A binder for this site has to cover exposed aromatic and aliphatic side chains, spread over strands and helices, while also satisfying the backbone groups and charges among them. The target is a DUF2642 domain-containing protein from Bacillota, and the binder is a 72-residue miniprotein with four helices.

Target sequence: MMRNGMYSQGTQSGPMNVVVVEPYVYAALHNLIGKRVVLDTTRGSVSGIVMDAKPDHVVIKEHDSAFFVRIREIVWIMPEN

Starting binder: QSNFMLDRLAHIEDPEERARAARAFLEENAEKARRKGRGKAERFLRELQSRLEPGMSAEEIAALYLEVLRSQ

The two are predicted to dock like this:
């Protein structure tokens, strides 16, 4: 029978950490470095200049503040004037 | 686990259903941009609308998005 000696097996390892930079999101943000954008996110809209894009987040500057936005929370990206 | 519109479209296997979803998304957001007076965003979204074709793969839609974005 069967479940004798149950061993705790780790769930799949390897790429199970989903720091997902979809190639398209990252490429879009990279093309927008230095430009003003509107990001629609699951928490609301963020506007500002794209200062940096990393695999897991983007840095948006508005006035003297920097906002760190998780890439997986971004729904849409558009240019803004 | 991504919430990005292109990733959501990539999970739609049927190309016709994917195209319909993309068109609906673009129309909704183009109207919102118009109502909010975001002219550049509206022009960007309308350009995508005019070039979206039935049967495009998720990769083709993403390539179009990047192309139009670069032209802005």
């Amino acid at each position: 029978m069967m479940r004798n000696g149950m061993y705790s097996q780790g769930t799949q390892s390897g790429p199970m950490n989903v720091v997902v930079v979809e190639p398209y999101v990252y490429a879009a943000l990279h093309n927008l470095i230095g430009k003003r954008v509107v990001l629609d996110t699951t928490r609301g809209s963020v506007s500002g200049i794209v200062m940096d894009a990393k695999p897991d987040h983007v840095v948006i500057k508005e006035h003297d503040s920097a906002f760190f936005v998780r890439i997986r929370e971004i729904v849409w990206i558009m240019p803004e004037n | 686990q991504s919430n990005f519109m292109l990733d959501r479209l990539a999970h739609i296997e049927d190309p016709e259903e994917r195209a319909r979803a993309a068109r609906a998304f673009l129309e909704e957001n183009a109207e919102k941009a118009r109502r909010k007076g975001r002219g550049k965003a509206e022009r960007f979204l309308r350009e995508l609308q005019s070039r979206l074709e039935p049967g495009m793969s998720a990769e083709e839609i993403a390539a179009l998005y990047l192309e139009v974005l670069r032209s802005q």

All structures and outcomes here are computed predictions, untested by experiment. Each design makes substitutions in the parent sequence, meaning the best binder so far, and is compared with it.

## Design 1: Position 4

Q: What does phenylalanine 4 to leucine do in the binder's opening loop?

A: Predicted binding is greatly reduced. Leucine keeps the backbone hydrogen bond to target Ile74 but loses the ring's contacts with Val75, Trp76 and Ile77. New contacts with target Val21 and Glu22 apparently cannot compensate.

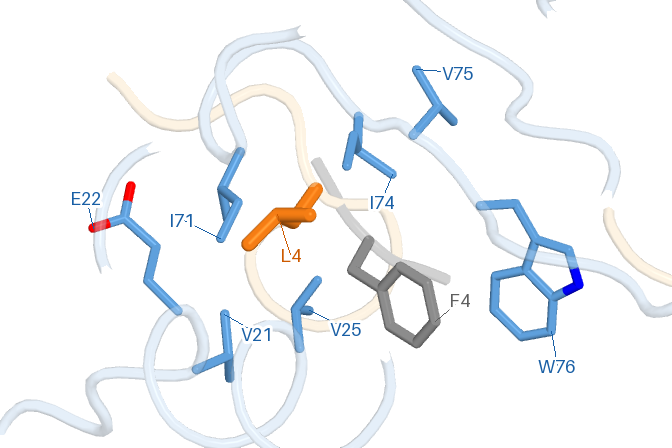
Phenylalanine 4 (gray) to leucine (orange), with target residues including Val25, Ile74 and Trp76 in blue. In every panel, a dashed line is a polar contact in that particular model; the text follows the consensus of the predictions, so the two can differ.

## Design 2: Positions 1, 5 and 69

Q: What follows from glutamine 1 to glutamate, methionine 5 to phenylalanine and leucine 69 to methionine, near the binder's two ends?

A: The set is predicted to be harmless, but brings no clear gain and is not kept. Phe5 retains the contacts with target Val75 and Trp76, while Met69 trades target Ala28 for Ile77, Met78 and Pro79. Both positions remain hydrophobic, which may explain the tolerance.

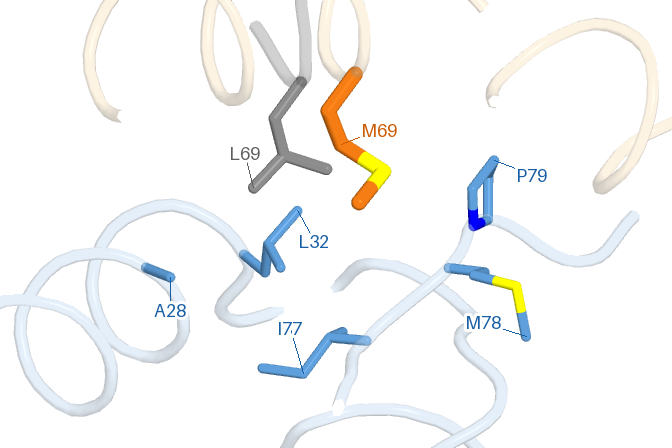
Leucine 69 to methionine, with target Ala28, Leu32 and Met78.

## Design 3: Positions 6, 40 and 44

Q: How does leucine 6 to tyrosine in helix 1 fare with lysine 40 to leucine and phenylalanine 44 to tyrosine in helix 3?

A: The modelled interaction gets much weaker. The binder shifts, and position 6 loses target Tyr24, position 40 loses Pro79 and Glu80, and position 44 loses Met78. No single substitution can be blamed.

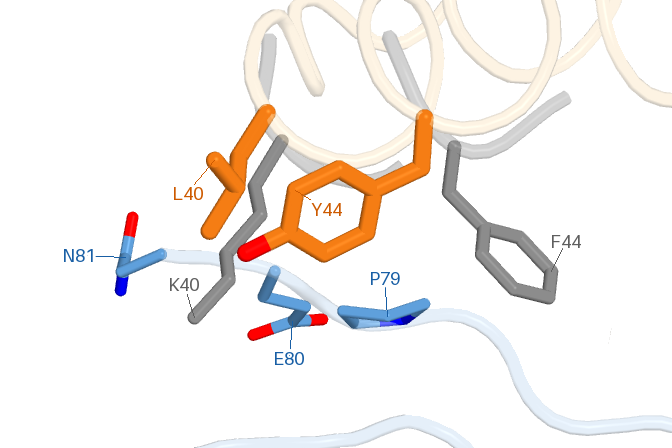
Lysine 40 to leucine and phenylalanine 44 to tyrosine, with target Pro79, Glu80 and Asn81.

## Design 4: Position 4

Q: What about phenylalanine 4 to isoleucine?

A: This is predicted to be very harmful, and the binder cannot be placed reliably. Since leucine also fares poorly, the position seems to need a broad aromatic ring beyond simple hydrophobicity.

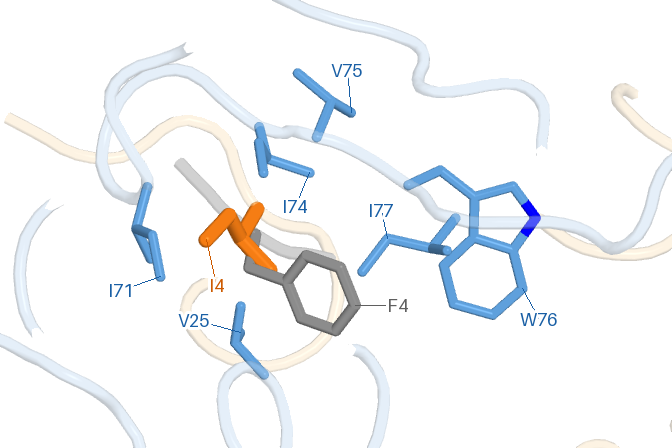
Phenylalanine 4 to isoleucine, with target Val25, Ile74 and Ile77.

## Design 5: Position 59

Q: Does glutamate 59 to arginine, a charge reversal in helix 4, matter?

A: Predicted binding is essentially unchanged, and the parent sequence stays. Both side chains only graze target Tyr24, so their charge probably matters little in this arrangement.

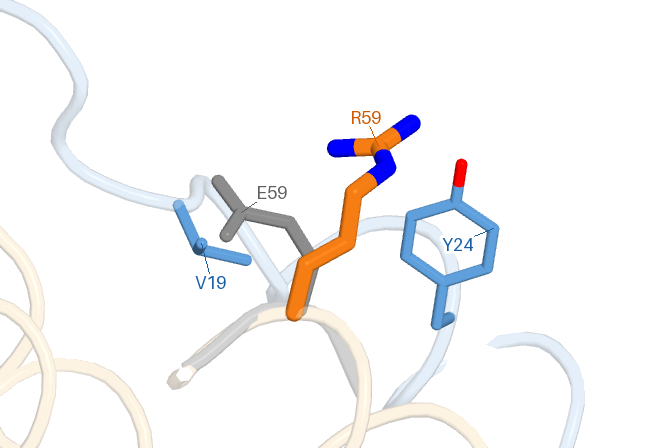
Glutamate 59 to arginine, with target Val19 and Tyr24.

## Design 6: Positions 38, 66 and 69

Q: What happens when arginine 38 to leucine, in a loop, joins leucine 66 to valine and leucine 69 to valine in helix 4?

A: The design is predicted to bind far more weakly. Position 38 moves from target Val38 to Glu80, and position 66 from target Ala27 and Ala28 to Tyr24, while position 69 keeps its partners. Binder Phe44 also loses target Met78, suggesting that the combination disturbs packing more widely.

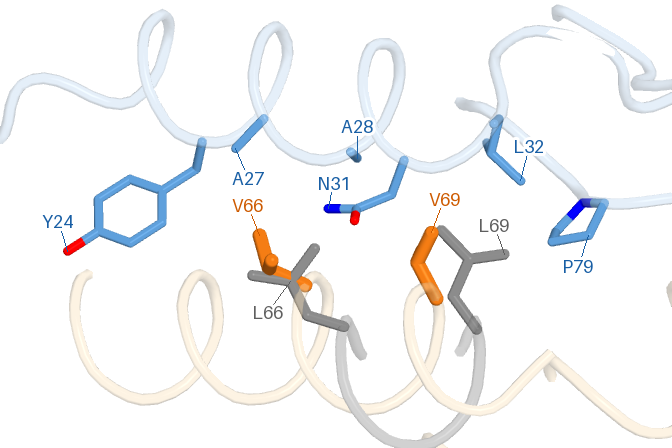
Leucines 66 and 69 to valine, with target Tyr24, Ala28 and Leu32.

## Design 7: Position 41

Q: What is the effect of alanine 41 to tyrosine in helix 3?

A: Predicted binding is sharply reduced. Tyrosine keeps target Met78 and adds a hydrogen bond to Trp76, but binder Arg38, Lys40 and Leu45 lose target Val38, Pro79 and Met78, respectively. The large ring may crowd its neighbours.

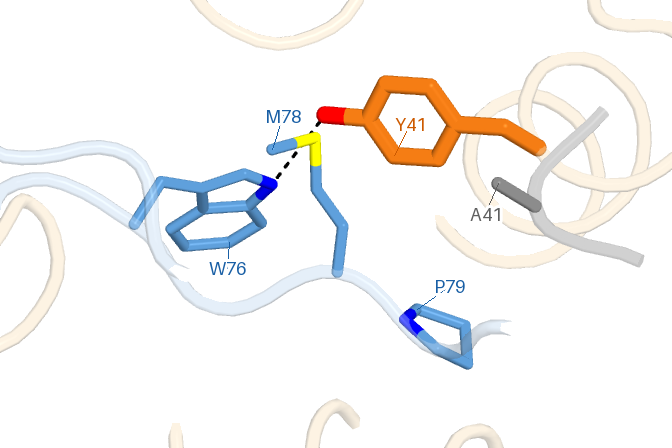
Alanine 41 to tyrosine, with target Trp76, Met78 and Pro79.

## Design 8: Positions 3, 7 and 69

Q: How do asparagine 3 to serine in the opening loop, aspartate 7 to histidine in helix 1 and leucine 69 to phenylalanine act together?

A: They are predicted to be very harmful. In the parent sequence these positions lie by target Arg72, Glu22 and Leu32, respectively. The new complex is too uncertain for contacts to explain the loss.

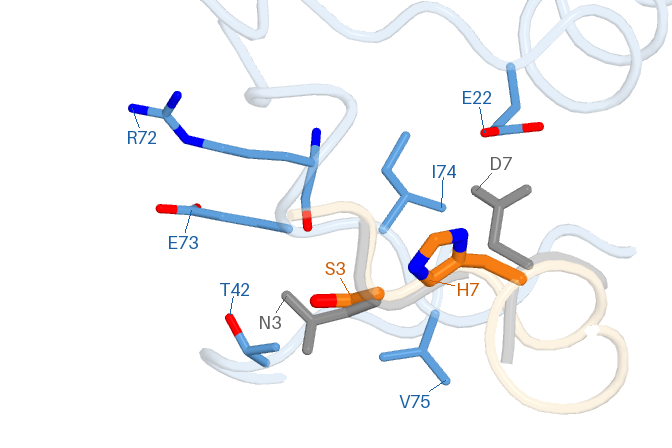
Asparagine 3 to serine and aspartate 7 to histidine, with target Glu22, Thr42 and Arg72.

## Design 9: Position 41

Q: What is the effect of alanine 41 to aspartate?

A: The modelled interaction gets stronger, and this becomes the parent sequence. Aspartate, much smaller than tyrosine, still rests against target Met78. Some contacts elsewhere disappear, but binder Asp7 now hydrogen-bonds to the backbone of target Tyr24 and Val25, so the benefit may be indirect.

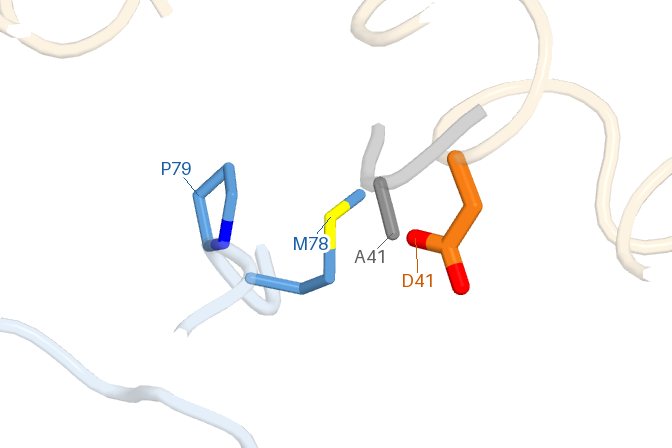
Alanine 41 to aspartate, with target Met78 and Pro79.

## Design 10: Position 40

Q: How does lysine 40 to threonine in helix 3 fare?

A: Predicted binding is reduced. Lysine only brushes target Asn81 and threonine has no lasting partner, so the contacts explain little.

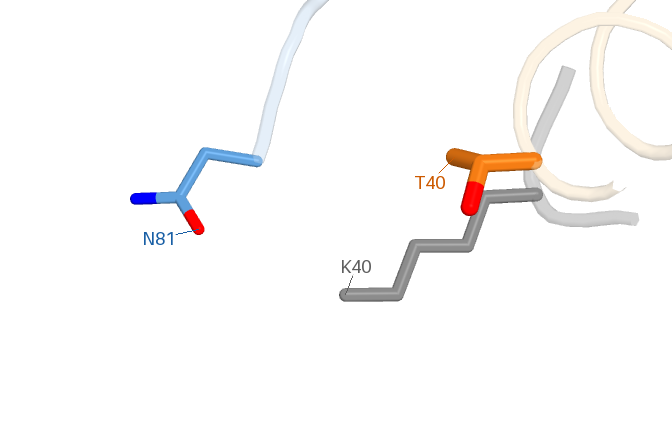
Lysine 40 to threonine, with target Asn81.

## Design 11: Position 58

Q: What does alanine 58 to tryptophan do in helix 4?

A: The modelled interaction gets much weaker, with no dependable placement of the binder. Alanine lies just within reach of target Tyr24, and the gap may be too small for an indole ring.

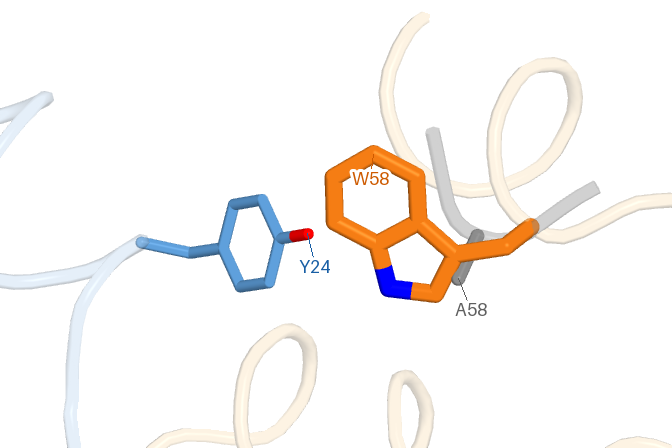
Alanine 58 to tryptophan, with target Tyr24.

## Design 12: Positions 3, 7 and 10

Q: What follows from asparagine 3 to histidine, with aspartate 7 to glutamate and alanine 10 to leucine in helix 1?

A: This design is predicted to bind far more weakly, and its position on the target is uncertain. In the parent sequence, Asn3 hydrogen-bonds to the target backbone at Arg72 and Asp7 at Tyr24 and Val25, while Ala10 touches Tyr24. Longer side chains might spoil that geometry, but their effects cannot be separated.

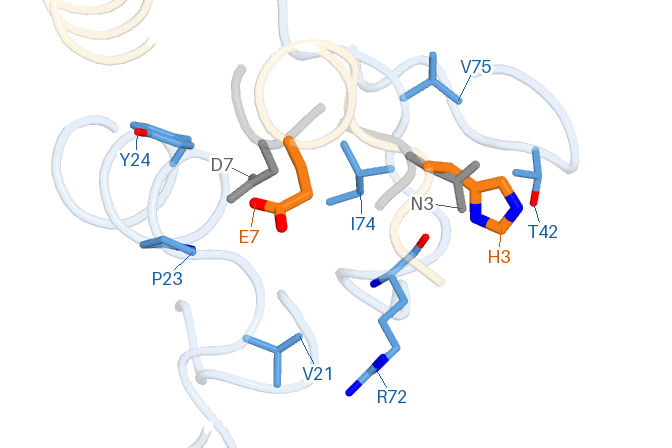
Asparagine 3 to histidine and aspartate 7 to glutamate, with target Tyr24, Thr42 and Arg72.

## Design 13: Positions 3, 33 and 41

Q: What follows from asparagine 3 to histidine, alanine 33 to phenylalanine in helix 2, and aspartate 41 to alanine?

A: Predicted binding is improved, and all three enter the parent sequence. Phe33 reaches target Trp76 and Met78, where alanine had no lasting contact. His3 exchanges the hydrogen bond to target Arg72 for packing against Thr42 and Val75, and Ala41 stays on target Met78. Binder Leu26 and Asn29 also meet Trp76. Better burial of this patch may outweigh contacts lost at target Ile74 and Val75, though no substitution alone earns the credit.

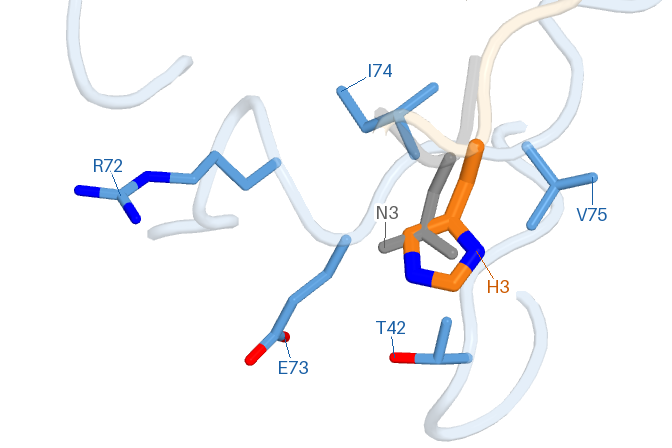
Asparagine 3 to histidine, with target Thr42, Arg72 and Val75.

## Design 14: Positions 41, 59 and 65

Q: How does alanine 41 to leucine combine with glutamate 59 to lysine and tyrosine 65 to alanine in helix 4?

A: The combination is predicted to be very harmful and yields no trustworthy complex. It removes the side chains that hydrogen-bond to target Tyr24 (Glu59) and to the Ile77 backbone (Tyr65), and adds bulk beside target Met78. Any of these could contribute.

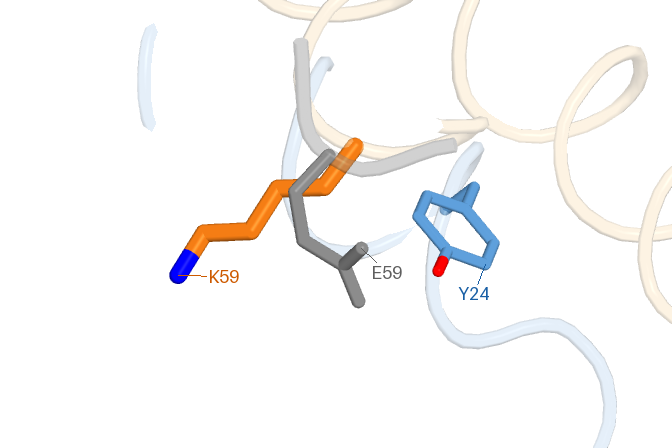
Glutamate 59 to lysine, with target Tyr24.

## Design 15: Position 58

Q: What does alanine 58 to leucine do?

A: The design is predicted to bind more tightly and becomes the parent sequence. Both side chains lie against target Tyr24. Leucine plausibly covers more of the ring without the bulk of tryptophan, although tryptophan was tried in a different parent sequence.

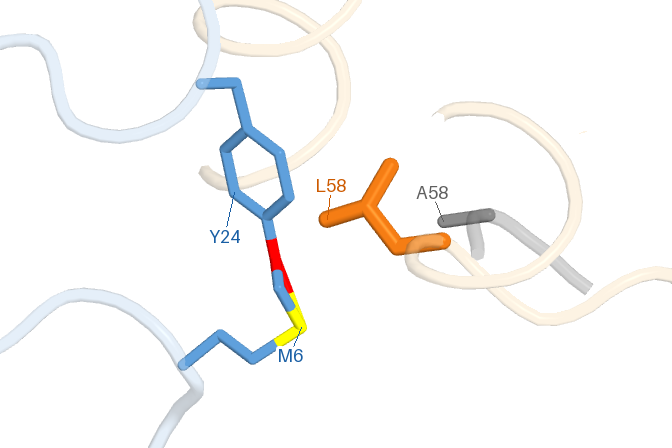
Alanine 58 to leucine, with target Met6 and Tyr24.

## Design 16: Positions 3, 7 and 10

Q: What about histidine 3 to serine, aspartate 7 to leucine and alanine 10 to glutamate?

A: Predicted binding is greatly reduced. Ser3 hydrogen-bonds to target Arg72, but Leu7 cannot make aspartate's bonds to the target backbone, and binder positions 4, 6 and 10 all lose target Tyr24. These losses seem to outweigh any relief of repulsion between Asp7 and target Glu22.

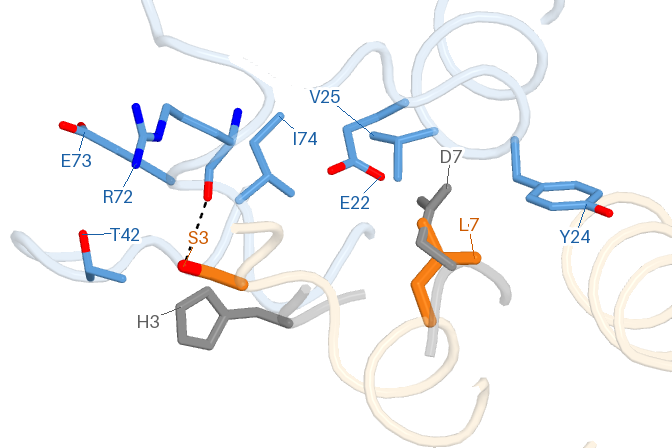
Histidine 3 to serine and aspartate 7 to leucine, with target Glu22, Tyr24 and Arg72.

## Design 17: Position 33

Q: How does phenylalanine 33 to tryptophan in helix 2 fare?

A: The modelled interaction gets weaker. The larger ring keeps target Asp40 and Met78 but loses Trp76, suggesting that phenylalanine's shape fits better.

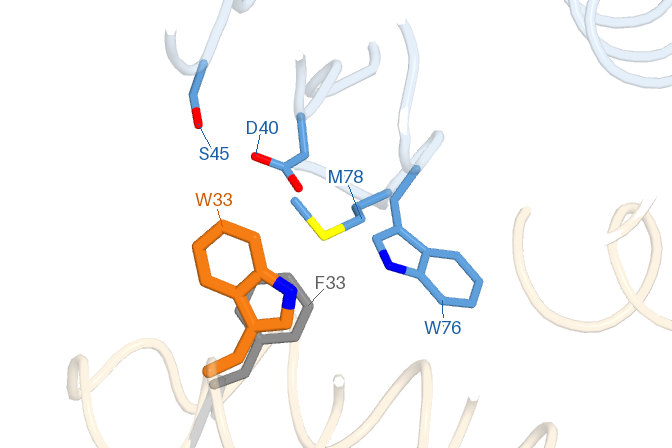
Phenylalanine 33 to tryptophan, with target Asp40, Trp76 and Met78.

## Design 18: Position 29

Q: What happens with asparagine 29 to valine in helix 2?

A: The substitution is predicted to be very harmful. Valine still touches target Trp76, but its side chain cannot hydrogen-bond to it, and the binder shifts. The amide may help fix the binder's orientation.

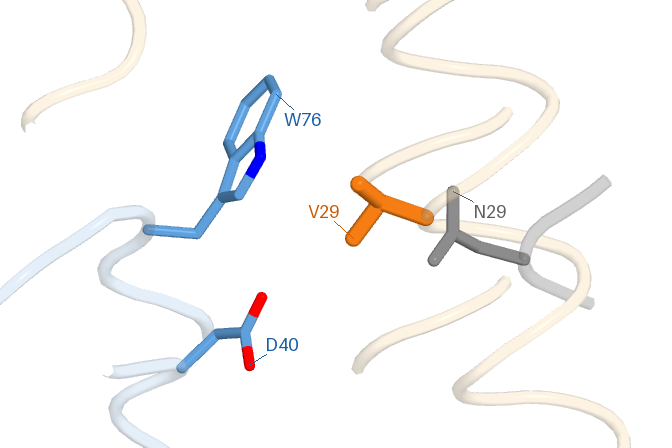
Asparagine 29 to valine, with target Asp40 and Trp76.

## Design 19: Position 26

Q: What is the effect of leucine 26 to alanine in helix 2?

A: Predicted binding is reduced. Leucine sits against target Trp76, which alanine scarcely reaches, probably leaving the indole less well covered.

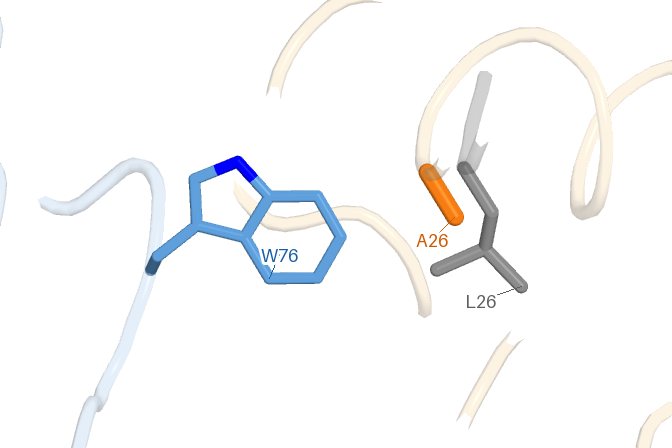
Leucine 26 to alanine, with target Trp76.

## What this target wants

Design 15 is the best overall and is predicted to bind far more tightly than the starting binder. It carries asparagine 3 to histidine, alanine 33 to phenylalanine and alanine 58 to leucine.

Final binder: QSHFMLDRLAHIEDPEERARAARAFLEENAEKFRRKGRGKAERFLRELQSRLEPGMSLEEIAALYLEVLRSQ

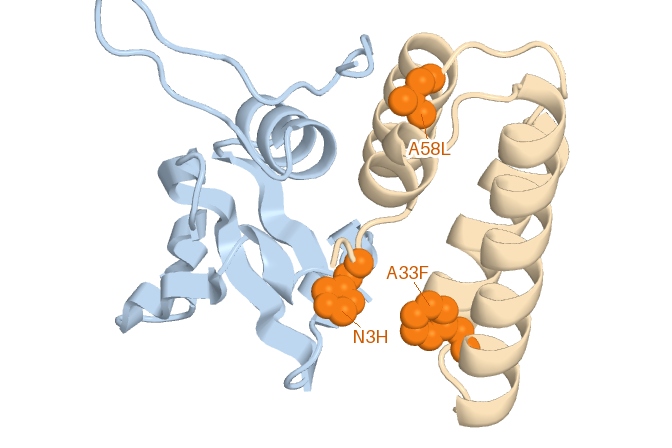
The final complex, with the target pale blue, the binder pale orange and side chains that differ from the start as orange spheres.

The predictions favor close hydrophobic packing around two target patches. At target Trp76 and Met78, they favor leucine at binder position 26, phenylalanine at 33 and a small residue, alanine or aspartate, at 41, with Phe44 and Tyr65 alongside. At target Tyr24 and Val25, they favor leucine at binder position 58 and phenylalanine at 4. Binder Leu66 and Leu69 extend the interface over target Leu32, and His3 covers target Thr42 and Val75.

They also favor well-placed polar groups, most clearly binder Asn29 hydrogen-bonding to target Trp76. The bonds from binder Asp7 and Tyr65 to the target backbone look worth keeping, though these residues are only ever changed in combinations. Lysine is preferred to threonine at binder position 40.

The substitutions to avoid, by these predictions, are leucine or isoleucine at 4, shortening at 26, loss of the amide at 29, and oversized rings: tryptophan at 33 or 58 and tyrosine at 41.